Tuning a nanobody against a Bradyrhizobium zinc finger protein

The starting design was a 126-residue nanobody, modelled with its CDR2 and CDR3 loops lying against the strands of a Bradyrhizobium protein annotated as containing a putative zinc finger/thioredoxin domain. Every structure and every effect on binding described here came from computation, not experiment.

Target sequence: MSFVQIQCTRCKTMFRDRAGRLQDGYSRQCPCCEVVLFFADDAQHPFIKRAMQSARQARREQREAEAIRIAAPAEPRVAPRSRSSSTGRSRVLGRSE

Starting nanobody: QVQLVESGGGLVQAGGSLRLSCAVSGRTSSIIAYGWFRQAPGKEREFVAGIIVRDDRTYVADSAKGRFTISRDNAKNSVYLQMDSLKPEDTALYYCAAIRPRYGFSFSDESDYDYWGQGTQVTVSS

Predicted starting complex, target first:
């Protein structure tokens, strides 16, 4: 669960909302002054732009973390012969053989 | 250009109900919110109820909570105000209004609304 900071364009109060909610066309009432803030991908207001950028970054980081977790080897490796054979672990013959 | 036309006003006895309609025409695709306001004789115009277009979230003034409901029919380009349990103090000229995109707005702030209808009269007799 990821949160981003939002600054109200009217009263300047800082508050947080979930990064997944801050997508183009979202609106949220300020908890302090009741102004409804409107969020857009191409917003020109610095406070809204910053919040949208932070939300996109947080969502990207979440996707990247999930991708790494899924790509990690799932099955245990019992090397054999650790049995093993000698390998010693050193003969990985330098080539990516 | 957006045009708003209210209808459904009239005379009703206290305790009765009315449904106001606001027909919306023109370039409506950019509208982000609608509101209903009212102005009684000799009083300032005041916010009654508002609705967010994207998700139909609604906000109702304290004086109307539990009695009035704002809604929309997107297919008919219409906004409604269902008024139940009407009281004589609800007598007023009722206006529909619309907001174009902006960074932040307050439903109760008239200066945040870009388009206004001409109003429909509601009269509640005791």

Residues are numbered sequentially along each chain, not by an antibody scheme. In the binder's CDR2, Arg54 hydrogen-bonded to the backbone of target Asp24 and Gly25, Arg57 bonded to target Ser27, and Tyr59 rested on target Gln29. In CDR3, Tyr103 and Phe105 made backbone-to-backbone hydrogen bonds with target Phe38 and Val36, respectively. Tyr103 also lay against target His45 and Ile48, while Phe105 and Phe107 both covered Val36. Each mutant was built on and compared with the best design so far, called the template.

The first mutant, Phe107Trp, enlarged a CDR3 ring that sat on target Val36. It left the binder's predicted hold looser than the template's. The tryptophan could not be placed reliably, so crowding is only a guess at the cause.

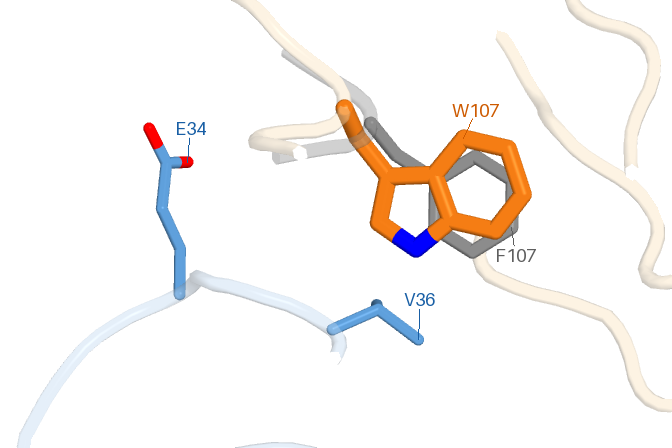
Phe107Trp near target Glu34 and Val36, with the old side chain gray, the new one orange and target residues blue. Here and below, any dashes link polar atoms that lie close in one sampled model; a bond that most other predictions lack is treated as absent in the text.

Phe107Leu exchanged the same ring on Val36 for a smaller, branched hydrocarbon. Relative to the template, computed binding deteriorated. No dependable pose emerged, but the result suggested that hydrophobicity alone was not enough here.

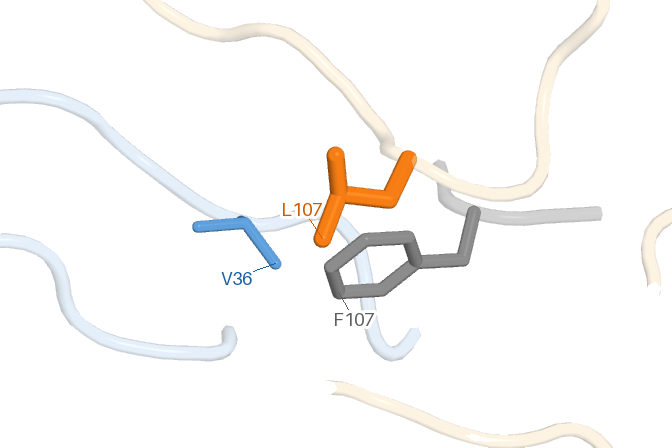
Phe107Leu beside target Val36.

Ile32Tyr put a large aromatic group in CDR1, where isoleucine had only grazed target Phe38. After this substitution, the predicted affinity was lower. Neighboring rings can stack favorably, but the model was too uncertain to show whether these ever met.

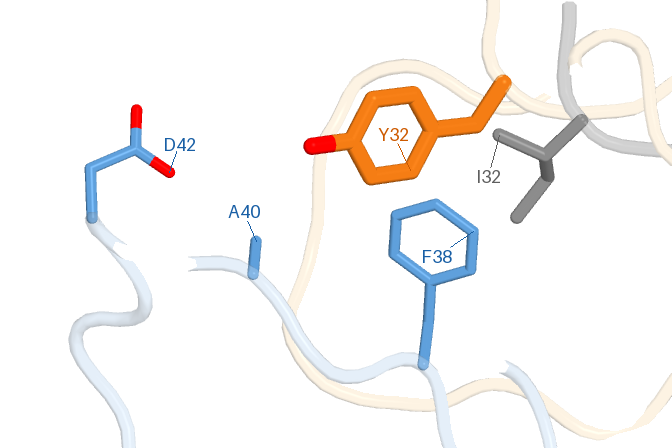
Ile32Tyr with target Phe38, Ala40 and Asp42.

Asp112Asn removed the negative charge from a CDR3 residue that had no lasting contact with the target. The modelled grip loosened. The mutant had no trustworthy pose, and the contacts did not explain the loss.

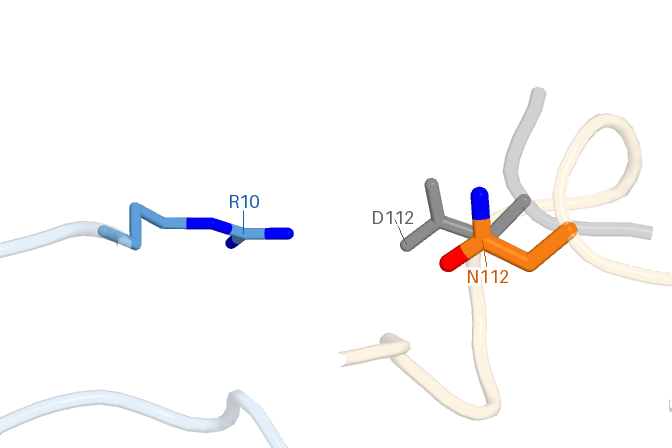
Asp112Asn with target Arg10.

Phe107Tyr added a hydroxyl to the ring covering target Val36. Predicted binding fell below that of the template, which was still the starting design. The new ring's position was uncertain, though a polar tip may have been unwelcome beside a hydrophobic valine.

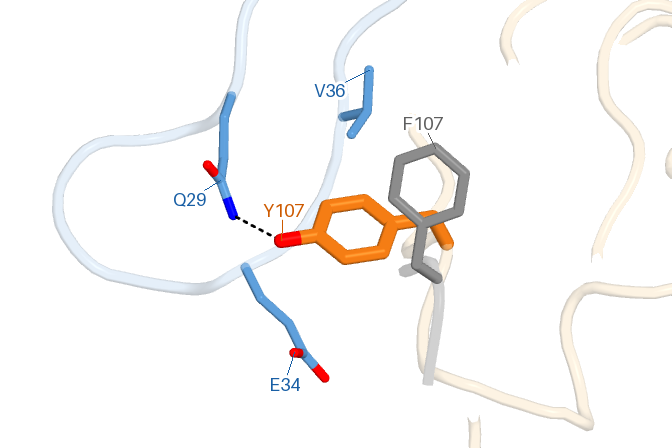
Phe107Tyr among target Gln29, Glu34 and Val36.

Asp55Pro replaced a CDR2 aspartate that made no consistent contact with the target. The computed affinity was higher, and this mutant became the template. Pro55 settled against target Tyr26, while binder Arg54 gave up its hydrogen bond to the backbone of target Gly25. Proline rings sit well on aromatic faces and also stiffen loops, and either effect could have outweighed the lost bond.

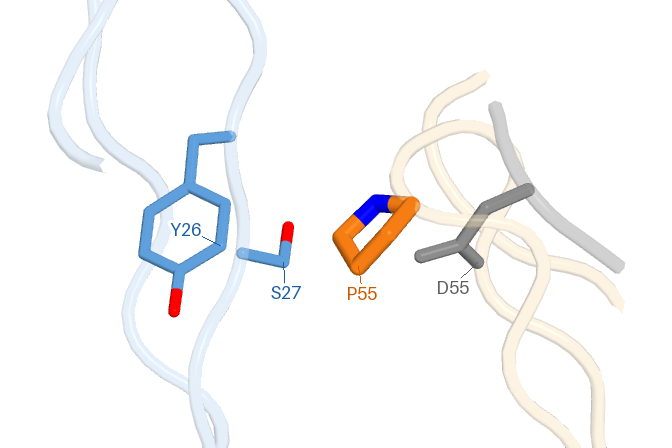
Asp55Pro beside target Tyr26 and Ser27.

Arg57Ile removed a CDR2 positive charge that, in the new template, lay close to the like charge of target Arg28. It left the predicted hold far looser, with no reliable placement for the isoleucine. Any relief from repulsion apparently mattered less than the arginine itself, perhaps because it could form hydrogen bonds like those it had made to target Ser27 at the start.

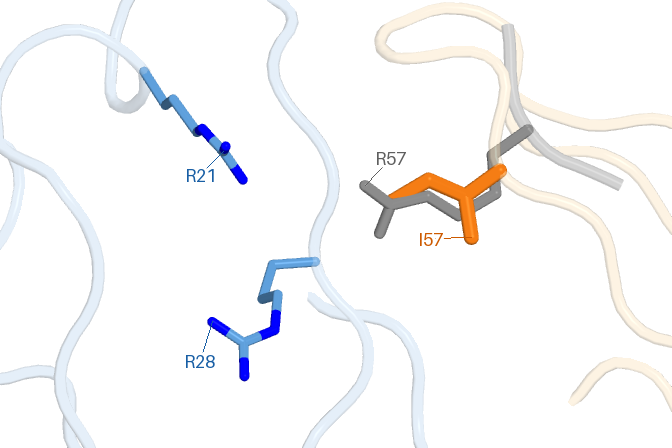
Arg57Ile with target Arg21 and Arg28.

Ile31Pro introduced proline at a CDR1 position with no steady partner on the target. Relative to the template, modelled binding deteriorated sharply. There was no clear pose to inspect, but proline restricts the backbone and removes an amide hydrogen, so it may have distorted the loop.

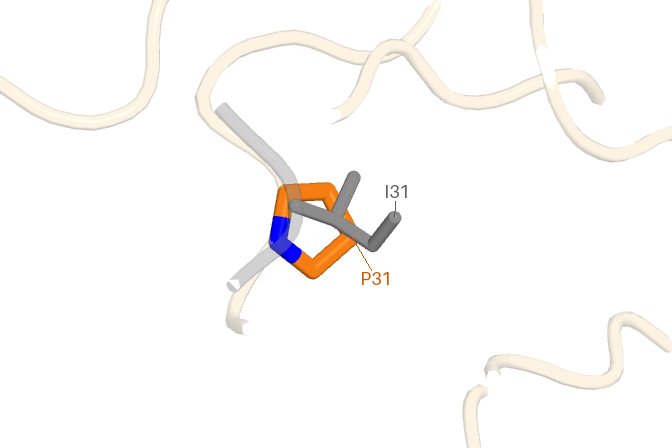
Ile31Pro, with no target residue near enough to draw.

Ala33Leu added bulk at another CDR1 position that lacked a stable target contact. Afterward, the expected affinity was much lower. The leucine's location remained unresolved, and one possibility was that the surrounding loops needed the room that alanine left.

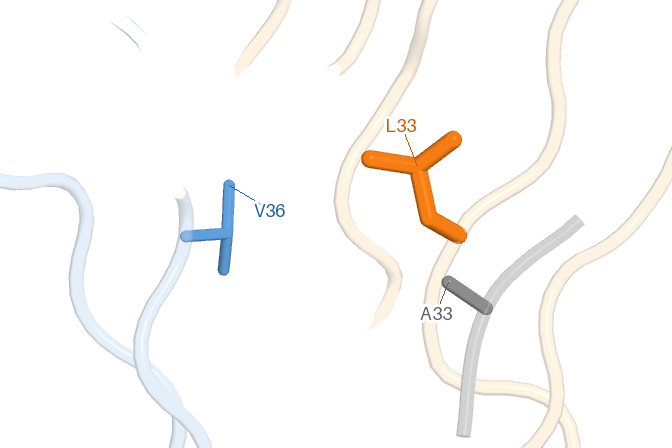
Ala33Leu with target Val36.

Tyr59Lys put a flexible, positive side chain in place of a CDR2 ring that only brushed target Gln29 in this template. The computed hold became far weaker, and no convincing pose was found. Losing so light a contact did not account for so large a drop.

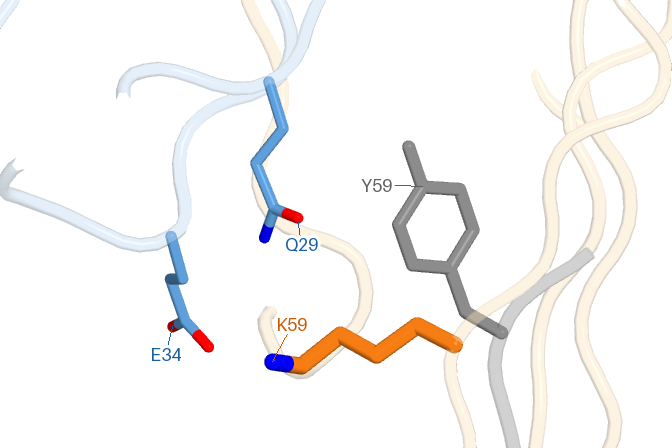
Tyr59Lys near target Gln29 and Glu34.

Phe107Tyr was then tried on the Pro55 template, where the phenylalanine still rested on target Val36. Predicted binding worsened, again without a well-defined pose. With tryptophan, leucine and tyrosine all falling short, this site seemed to prefer the size and plain aromatic surface of phenylalanine.

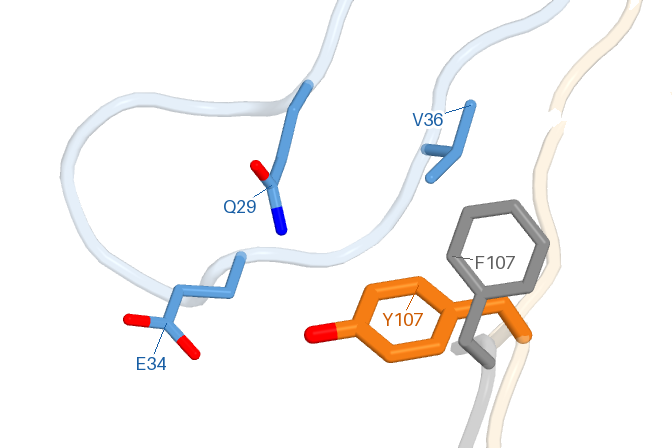
Phe107Tyr with target Gln29, Glu34 and Val36.

Phe105Tyr added a hydroxyl to the other CDR3 ring on target Val36, at a residue that also paired with that valine's backbone. The predicted affinity rose, and Tyr105 joined Pro55 in the template. Tyrosine kept both the backbone bond and the packing and gained no new partner, so the contacts left the improvement unexplained. The same chemical change had given opposite results just two residues apart.

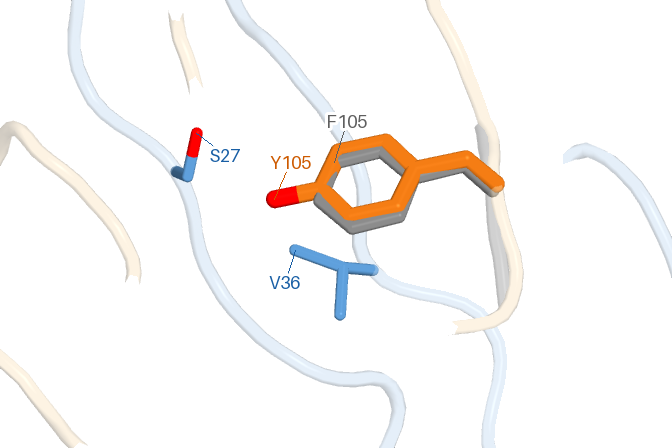
Phe105Tyr near target Ser27 and Val36.

Gly104Glu gave an acidic side chain to a CDR3 glycine that had only skimmed target Thr9, Val35 and Val36. It left the modelled hold tighter and was carried into the template. Glu104 hydrogen-bonded to Thr9 and to the backbone of target Arg10, and it also lay against that arginine and formed a salt bridge with it. Next door, binder Tyr103 traded its contact with target Ile48 for one with Thr9. The gain probably came from bringing a carboxylate to a target loop that offered both a positive charge and hydrogen bond donors.

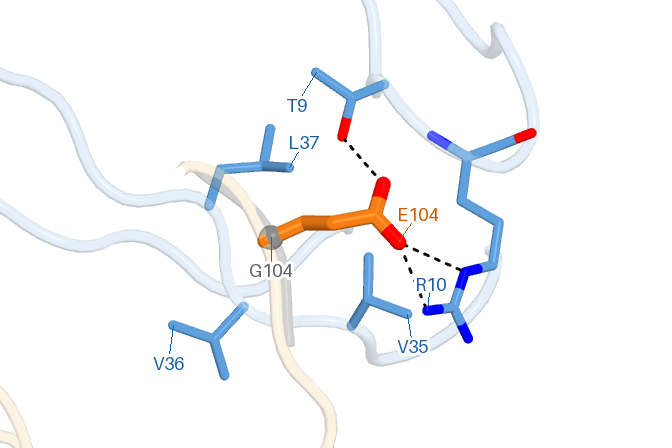
Gly104Glu among target Thr9, Arg10, Val35, Val36 and Leu37.

Tyr105Leu took the ring from the residue that covered target Val36 and bonded to its backbone. Against the updated template, computed binding deteriorated greatly. Leucine preserved both interactions and even reached target Phe38, but contacts shifted elsewhere. Binder Ile52 moved from target Ser27 to Phe38, and binder Arg54 lost its bonds to the backbones of target Asp24 and Ser27. Binder Arg57 gained a bond to Ser27, while binder Arg102 drew near the like charge of target Arg10. The ring may therefore have helped keep CDR2 seated.

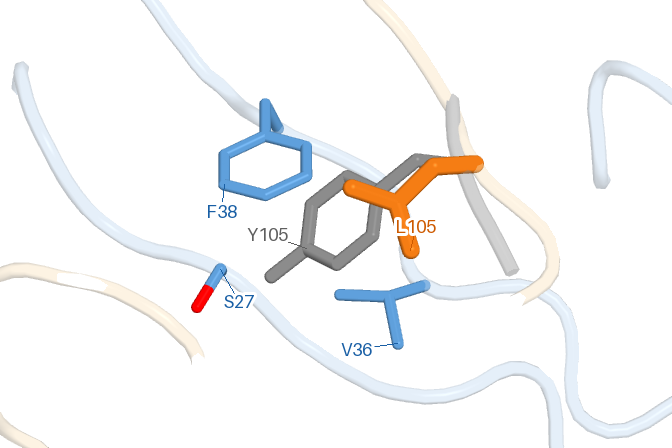
Tyr105Leu with target Ser27, Val36 and Phe38.

Tyr59Lys returned on this template, where the tyrosine lay against target Gln29. The predicted affinity was about the same, and the substitution was not kept. Lysine made only glancing contact with target Glu34, against which binder Ser106 now packed. Since the same change had been very costly earlier, the revised CDR3 may have made the interface less dependent on position 59.

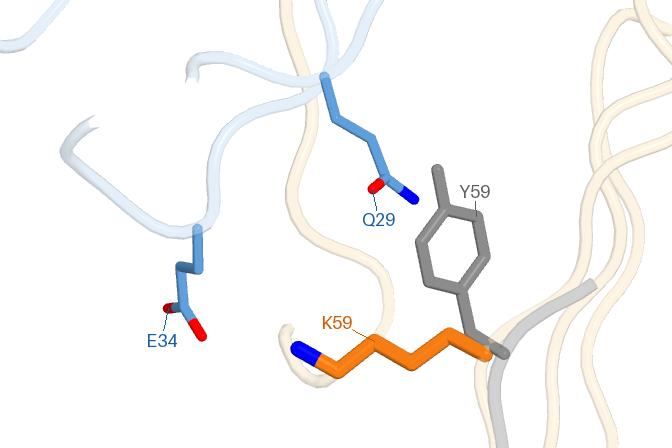
Tyr59Lys beside target Gln29 and Glu34.

Arg102Lys swapped one positive side chain for another at a CDR3 position on the fringe of target Phe38. It left the computed hold essentially as it was, so the template kept arginine. Lysine touched Phe38 just as lightly, suggesting that arginine's particular shape contributed little.

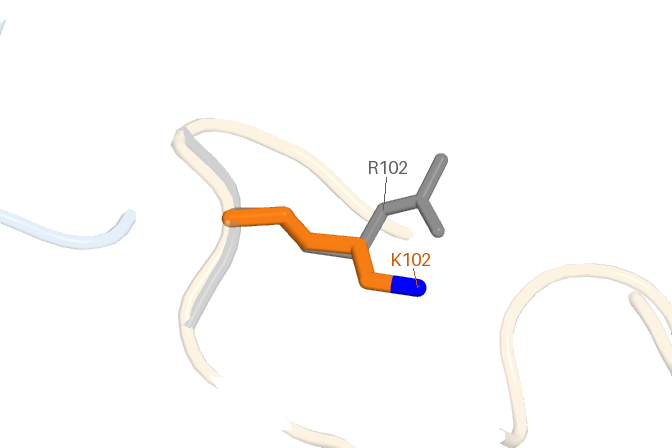
Arg102Lys, with no target residue within drawing distance.

Tyr105Ser retained a hydroxyl but removed the ring that lay over target Val36. Relative to the template, predicted binding fell steeply. Serine kept the backbone bond and contacted target Phe38, but no longer covered Val36, which binder Ile52 and Tyr59 now touched. Binder Arg54 lost its backbone pairing with target Ser27, and binder Pro101 came away from Phe38. As with leucine, the likely lesson was that an aromatic ring at 105 supported contacts well beyond its own.

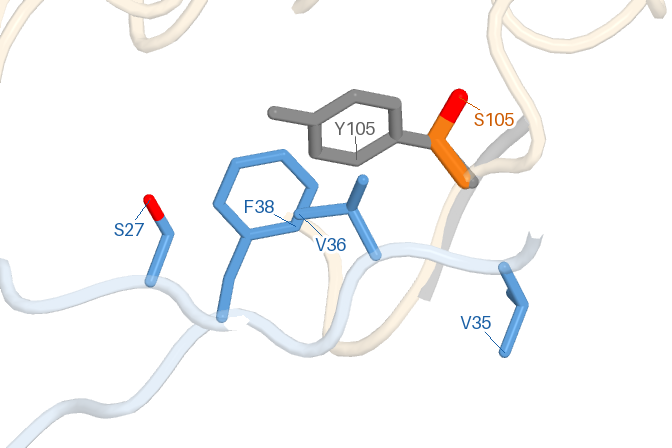
Tyr105Ser with target Ser27, Val35, Val36 and Phe38.

Tyr59Phe removed the hydroxyl from the CDR2 ring on target Gln29. The modelled affinity was about the same afterward, and the template stood. Phenylalanine still rested on Gln29, so the hydroxyl appeared dispensable. Binder Ser106 and Ser108 gained hydrogen bonds to target Glu34, with Ser106 also packing against it, but such bonds may do little more than replace those made with water.

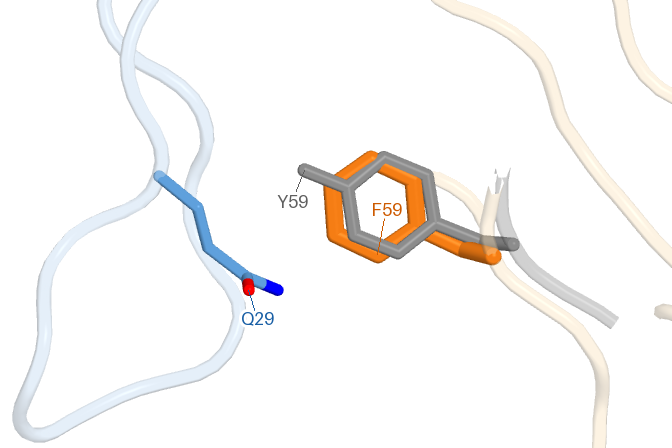
Tyr59Phe beside target Gln29.

Arg54Ser shortened a CDR2 residue that hydrogen-bonded to the backbone of target Asp24 and paired, main chain to main chain, with target Ser27. The predicted grip stayed much as it was, and arginine was retained. Serine lost the Asp24 bond but preserved the pairing, while binder Pro55 picked up a contact with Ser27. Here the backbone seemed to matter more than the side chain.

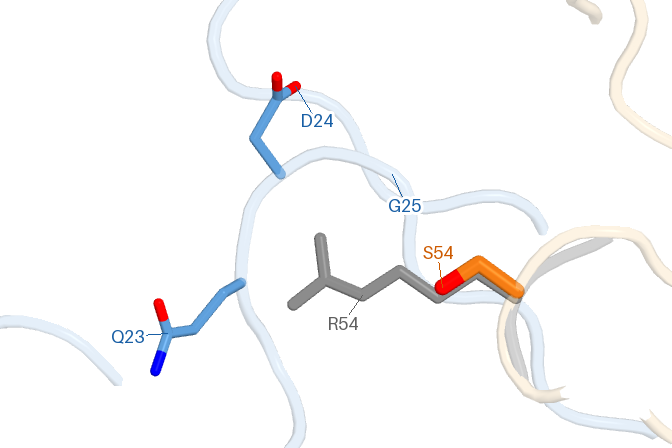
Arg54Ser near target Gln23, Asp24 and Gly25.

The best design overall combined Asp55Pro, Gly104Glu and Phe105Tyr. It was predicted to bind far better than the starting nanobody, and its interface was modelled with confidence.

Final nanobody: QVQLVESGGGLVQAGGSLRLSCAVSGRTSSIIAYGWFRQAPGKEREFVAGIIVRPDRTYVADSAKGRFTISRDNAKNSVYLQMDSLKPEDTALYYCAAIRPRYEYSFSDESDYDYWGQGTQVTVSS

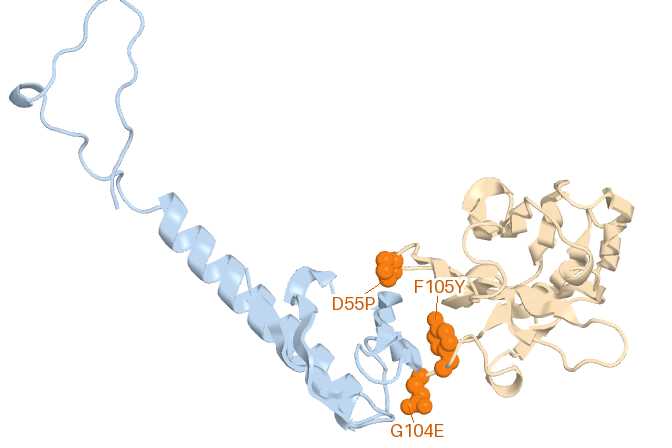
The whole final complex, with the target pale blue, the binder pale orange and side chains that differ from the start as orange spheres.

For this target, the predictions favored a CDR3 that paired its backbone with target Val36 and Phe38 and covered the valine with aromatic rings. Binder position 105 needed a ring, preferably tyrosine, while 107 did best with phenylalanine. Glutamate at 104 suited target Thr9 and Arg10. Binder Tyr103, never varied, lay against target Thr9 and His45, and binder Ile32 and Pro101 supplied hydrophobic contact with Phe38. In CDR2, the favored arrangement was proline at 55 against target Tyr26, with the backbone of 54 bonded to target Ser27.

On the best template, the models tolerated serine at binder position 54, lysine or phenylalanine at 59, and lysine at 102, although lysine at 59 had been costly before CDR3 changed. They argued against tyrosine at 32, asparagine at 112 and each replacement tried at 107, and most strongly against proline at 31, leucine at 33, isoleucine at 57 and loss of the ring at 105.